How does a small helical protein hold on to a patch that is part greasy and part charged? The target here is a Rieske 2Fe-2S domain-containing protein from Actinomycetota, and the site mixes both kinds of chemistry. Its loops present the rings of W64, H66, F80 and P81 alongside H44, K65 and T79, while its strands contribute G67 and two acids, E53 and E62. A binder has to cover the rings without leaving nearby polar groups stranded.

The target sequence: MLEKLCSVTDIADGEARRFELGSLRIAVVHIGDDFYAIGDRCSHADISLAEGEVNASARTLECWKHGSCFSLETGAPNTFPATKAVPTYELRVDDGDLYVEVH

The starting design, an 84-residue minibinder: SEAFFKAQVRHWIDVVRKHLKRKDMDSRRKVEAVKDLLEVTYAFSMQFAPPKFNGIIQELKNLIDRFKSEDDIREAIRILRKLT

Modelled complex:
């Protein structure tokens, strides 16, 4: 099922934005020509990852509180204290709009 | 491994510096957030640090126990750098 999130222009290059789709919280990150979607809840603590720091070169999103870094490509943490991955989601761009595939 | 431990500590030094530089958070909230992070760092160090760092880990514990001000945040950075 595809859910419309926003226009591709609504998320500036280098920024993250949180979306709530029912019970799902999704952090969407814009880097250059790419968009990434991962679960918004840090797996260590109930902290929104969209509020964290985007690292464009590393393709990571860093939780602001304890600094757990998550791969935007895989959802896997590469620093403590997080040890569990967050989910990843597939994105589609159609006529300038951004959609997420959720099941 | 010692390299893994040092890399994680270097990362946390950077996180502590980011907290210290935040302008959207008052001093009390910064101190509380950094103290919480240092407790995580201490627990990690107790589990993974090479034994040669035991004295420095004790310095960290002593600082956490008296942690009250932004000056303590700056002292935390100095102690953590000794682990790297």

Every structure and outcome here is a computed prediction, with no lab measurement behind it. The binder meets the site with helix 1, helix 2 and the loop between them. All mutations are in the binder, and each variant is built on and compared with the baseline, the best design so far.

Does L37Q make the binder stickier? L37, on helix 2, rests against the target's H66. No, it is predicted to be less sticky, and the variant has no reliable pose. Glutamine is similar in size to leucine but ends in a polar amide, so it probably makes a poorer surface for the histidine ring.

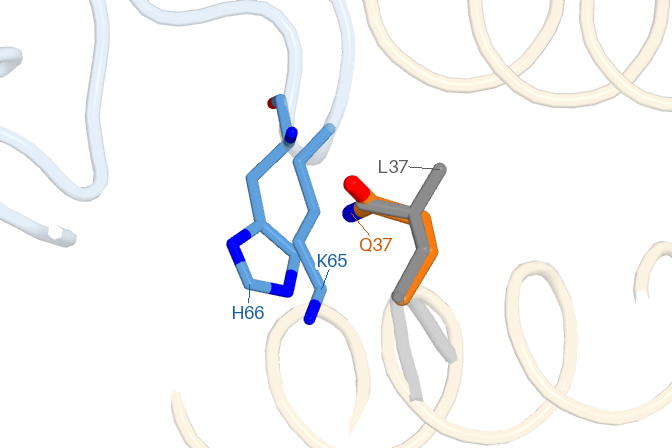
L37Q near the target's K65 and H66, with the old side chain in gray, the new one in orange and target residues in blue. The close-ups each come from a single predicted structure, whose polar contacts are dashed; the text counts only contacts that most of the models share.

What is the call on D36Y: keep, cut or indifferent? D36, also on helix 2, hydrogen bonds to the target's H66. Cut, because predicted binding worsens sharply and the model cannot place the binder with confidence. A short carboxylate is a natural partner for a histidine NH, and the much longer tyrosine is unlikely to reproduce that geometry.

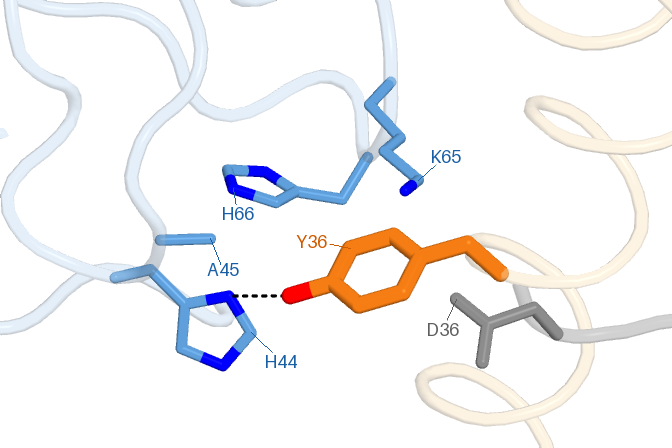
D36Y with the target's H44, A45, K65 and H66.

Is binding up, down or flat after Q8N? On helix 1, Q8 lies against the target's F80 and hydrogen bonds to its backbone. The prediction is down, with an uncertain pose. Asparagine keeps the amide but is one carbon shorter, which suggests that reach matters here as well as chemistry.

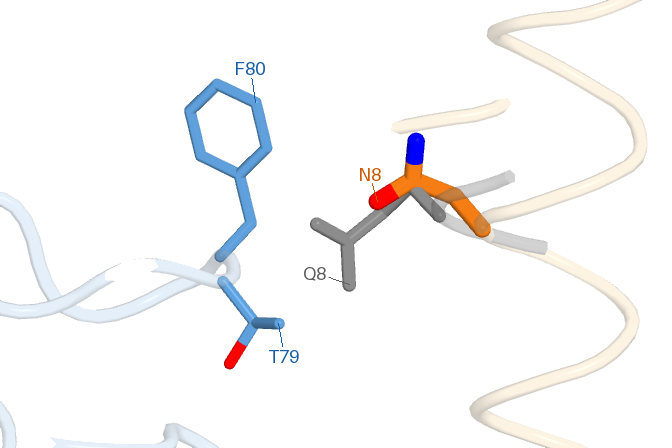
Q8N beside the target's T79 and F80.

Does the variant with D36N, L37G and F44H retain, exceed or fall short of the baseline's binding? All three sit on helix 2, where D36 and L37 engage the target's H66 and F44 leans on the target's F80. It falls far short in the prediction, and no dependable pose emerges. The variant removes a charge, strips off a side chain and makes a ring more polar, and glycine may also loosen the helix. Any of these could contribute.

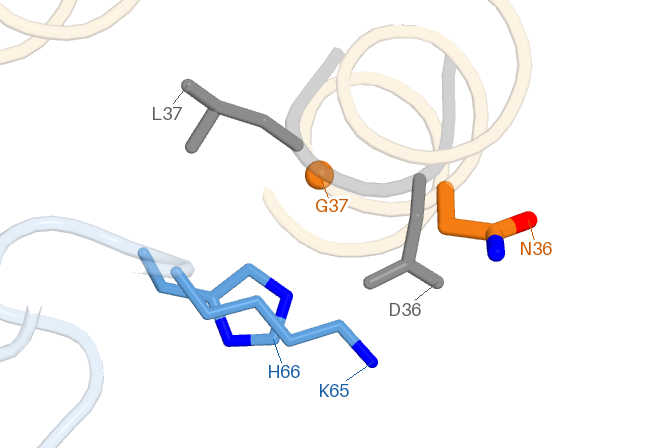
L37G and D36N, laid onto the earlier design's pose, with the target's K65 and H66.

Would M25W be preferred over the baseline? M25 sits in the loop between the first two helices and touches the target's W64. Yes, it is predicted to bind better, and it becomes the new baseline. W25 still contacts the target's W64, plausibly offering a broader, stiffer surface than methionine. The interface shifts elsewhere too: the binder's V40 gains contact with the target's H66, while the binder's H11 stops packing on the target's G67 and H19 loses its hydrogen bond to the backbone of the target's W64.

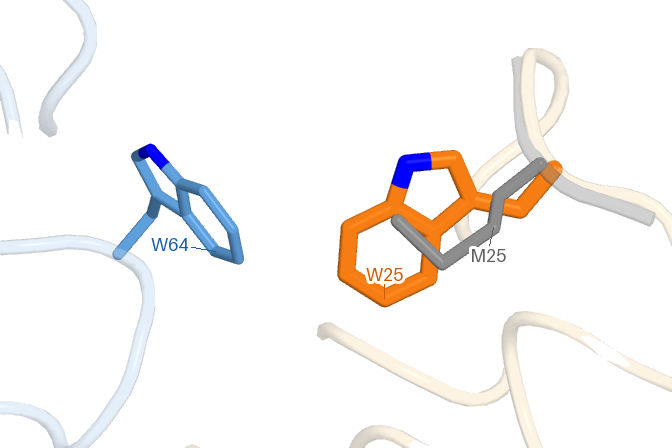
M25W next to the target's W64.

Do V15I, K18L and L37Y together make the binder stickier? On helix 1, V15 covers the target's G67 and K18 forms salt bridges with the target's E53 and E62. L37 meets the target's H66. No, the variant is predicted to be far less sticky, and its placement is unresolved. Leucine cannot pair with the acids, and the two larger side chains may crowd the interface, but these effects cannot be separated.

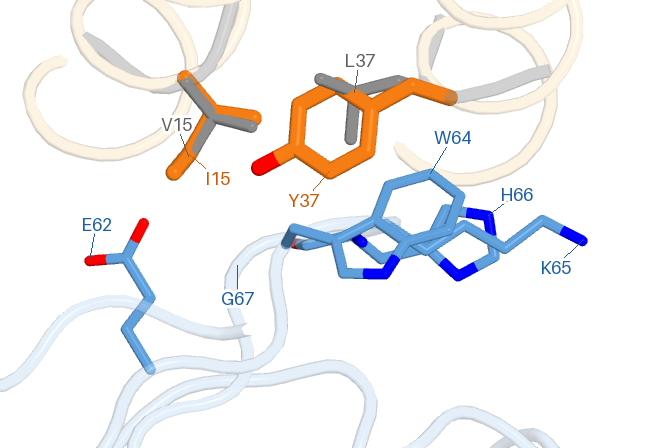
V15I and L37Y, laid onto the earlier design's pose, with the target's E62, W64, K65, H66 and G67.

Keep, cut or indifferent on V40L? V40, on helix 2, touches the target's H66 and P81. Cut, since modelled binding worsens. L40 touches the same two residues, so the contacts alone do not explain the loss. Perhaps the space between those rings suits the more compact valine.

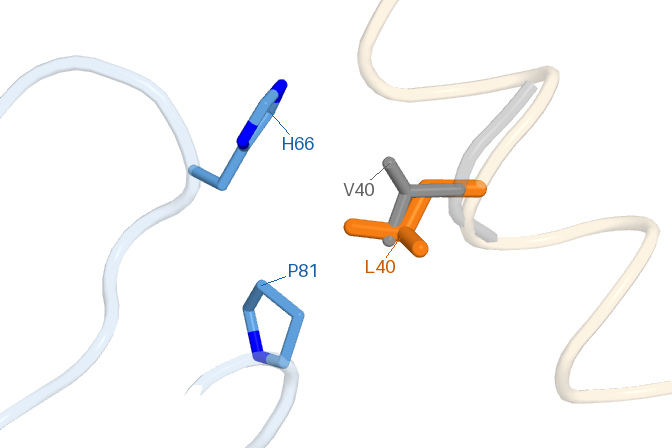
V40L with the target's H66 and P81.

Up, down or flat after V15A, K18G and R22N? V15 sits over the target's G67, K18 pairs with the target's E53 and E62, and R22, in the loop, only grazes the target's W64. Predicted binding is far down, with no trustworthy pose. Losing the lysine's charge is a plausible cause, though smaller side chains could also leave a gap, and glycine could weaken helix 1.

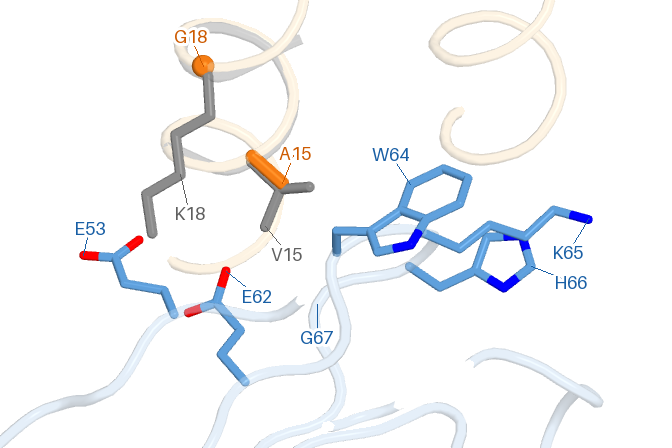
V15A and K18G, laid onto the earlier design's pose, with the target's E53, E62, W64, K65, H66 and G67.

Does H11Y retain, exceed or fall short of the baseline? H11, on helix 1, hydrogen bonds to the backbone of the target's G67 and rests on the target's T79. It is predicted to fall far short, and the model finds no convincing arrangement. Tyrosine is aromatic too, but its polar group sits farther out. It probably cannot make the same backbone bond in the space available.

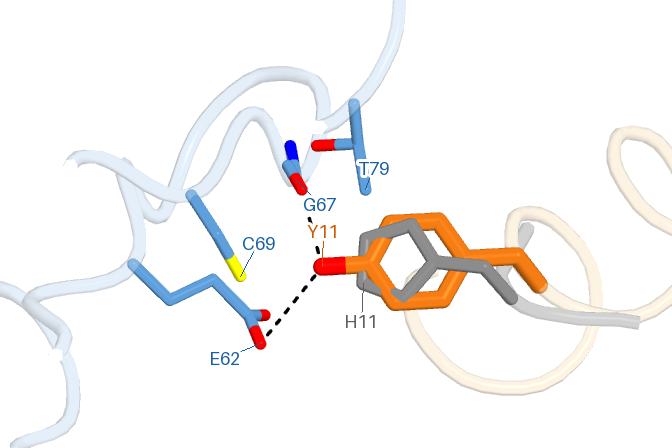
H11Y among the target's E62, G67, C69 and T79.

Would A33E be preferred for engaging the target? A33, on helix 2, has no consistent contact with it. Yes, the variant is predicted to bind far better and takes over as the baseline. E33 forms a salt bridge with the target's K65 and lies against the target's W64. The likely reason is that glutamate has the length and charge to reach a lysine that previously had no salt bridge to the binder.

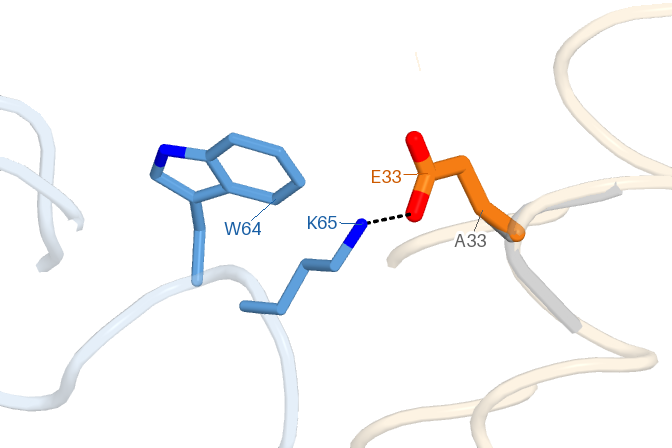
A33E beside the target's W64 and K65.

Do H19L, W25L and Q58E make the binder stickier? H19, on helix 1, contacts the target's W64 and hydrogen bonds to the backbone of the target's K65. W25 also lies on that tryptophan, while Q58, on helix 3, makes no lasting contact. No, the prediction is far less sticky, with the pose in doubt. Replacing both rings around the target's W64 and losing a hydrogen bond seems the likeliest explanation, although no mutation is tested alone.

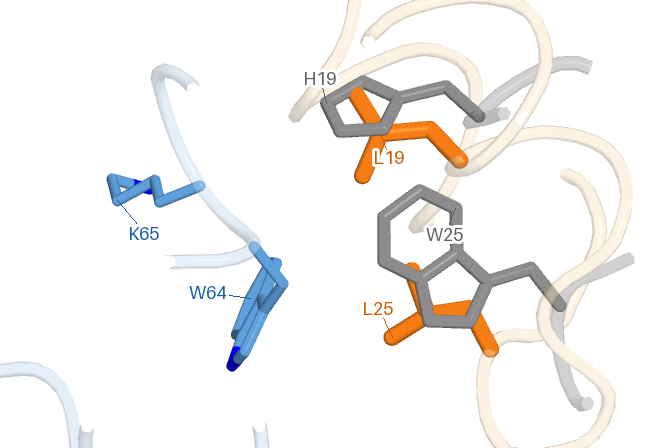
H19L and W25L with the target's W64 and K65.

What is the call on D26N? D26 is a loop residue with no regular target contact. Indifferent: computed binding is about flat, and the baseline stays. N26 does not engage the target either, so the charge at this position appears to matter little.

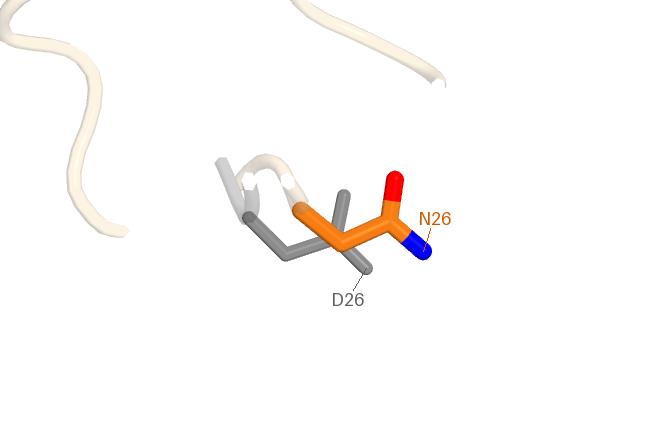
D26N, with no target residue close enough to be drawn.

Up, down or flat after W12F, T41I and I56T? W12, on helix 1, touches the target's F80 and hydrogen bonds to the backbone of the target's H66. Neither T41 on helix 2 nor I56 on helix 3 has a stable target contact. Predicted binding is up, and all three mutations join the baseline. F12 gives up the hydrogen bond but lies against both F80 and P81 of the target, while I41 and T56 remain out of steady contact. The binder's Q8 now also touches the target's T79, and the binder's F48 reaches the target's F80. A smaller ring may let the helices settle closer around this loop, but the other two mutations could act through the fold, so the credit belongs to the set.

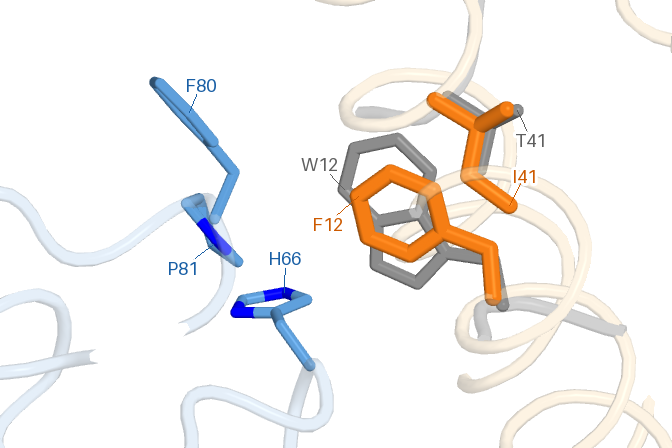
W12F and T41I with the target's H66, F80 and P81.

Does the variant with F4L, K18S and H19F retain, exceed or fall short of the baseline? Along helix 1, F4 meets the target's F80, K18 pairs with the target's E53 and E62, and H19 engages the target's W64 and K65 backbone. Modelled binding falls far short, and the binder has no well-defined placement. Serine lacks the charge, phenylalanine lacks histidine's hydrogen-bonding nitrogens, and leucine offers no flat ring. Their shares of the loss are unknown.

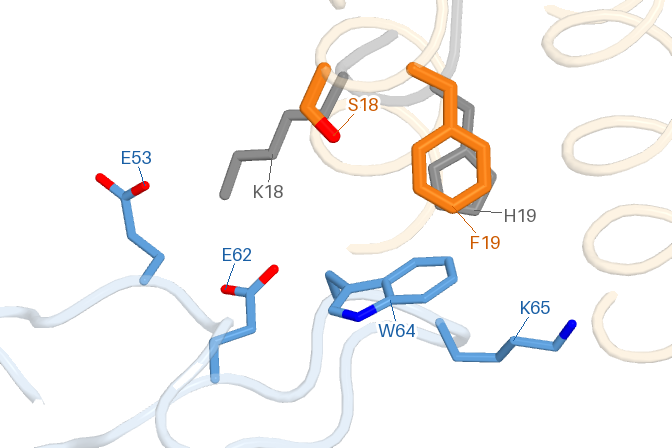
H19F and K18S with the target's E53, E62, W64 and K65.

Would a variant carrying K18V, E33K and V40I be preferred? K18 bridges to the target's E53 and E62, E33 bridges to the target's K65, and V40 touches the target's H66 and P81. No, the baseline is predicted to bind far better, and the variant's pose is unreliable. Neither charge pairing can survive, and K33 would put a positive charge near the target's K65. Isoleucine may add crowding, though its own effect is not isolated.

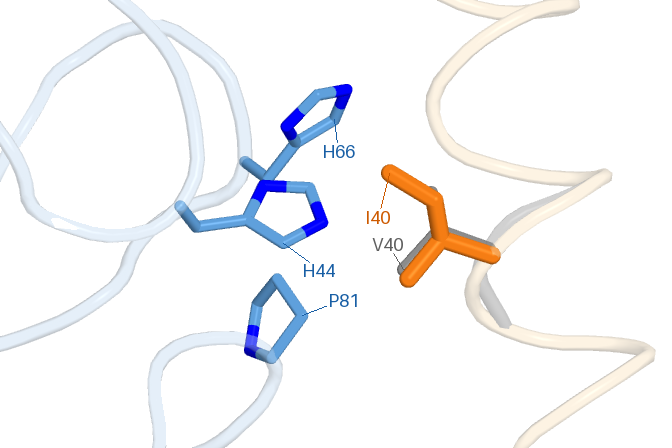
V40I, laid onto the earlier design's pose, with the target's H44, H66 and P81.

Do Q8Y, R29I and E33W make the binder stickier? Q8 rests on the target's T79 and F80 and bonds to the latter's backbone. On helix 2, R29 just brushes the target's W64, and E33 pairs with the target's K65. No, the variant is expected to be far less sticky, and it has no secure pose. Bulky rings replace two specific polar contacts, and the added hydrophobic surface apparently does not compensate.

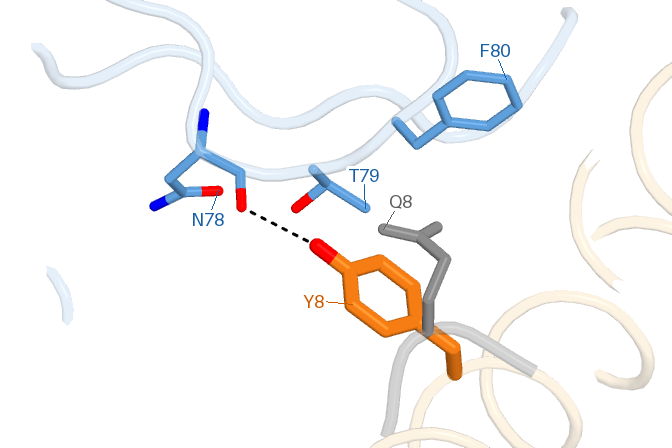
Q8Y near the target's N78, T79 and F80.

The best design overall carries M25W, A33E and the trio W12F, T41I and I56T. It is predicted to bind far better than the starting design, with a confidently modelled interface.

Its sequence: SEAFFKAQVRHFIDVVRKHLKRKDWDSRRKVEEVKDLLEVIYAFSMQFAPPKFNGTIQELKNLIDRFKSEDDIREAIRILRKLT

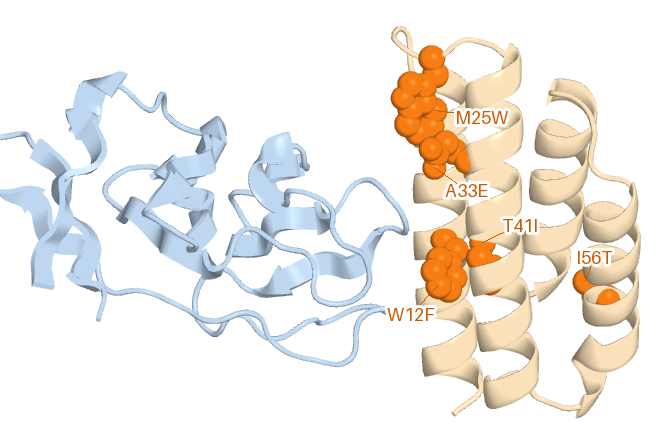
The whole final complex, with the target in pale blue, the binder in pale orange and the side chains that differ from the start as orange spheres.

So what does this target want? The predictions favor aromatic cover for its exposed rings. The binder's F4, F12, F44 and F48 gather around the target's F80, with F12 also reaching P81, while the binder's W25 and H19 meet the target's W64. Tighter spots seem to suit modest aliphatic side chains: V15 over the target's G67, L37 on its H66 and V40 against its H66 and P81.

Around that packing, the predictions favor matched polar partners. An acid at binder position 33, facing the target's K65, brings the largest predicted gain. Lysine at 18 serves the target's E53 and E62, and every variant without it fares far worse, though each carries other mutations too. The binder's D36 bonds to the target's H66, and Q8, H11 and H19 bond to the target's backbone at F80, G67 and K65, respectively.

The changes to avoid, on these predictions, are tyrosine at binder positions 11 or 36, a shorter amide at 8, polar glutamine at 37, the larger leucine at 40, and combinations that give up the salt bridges.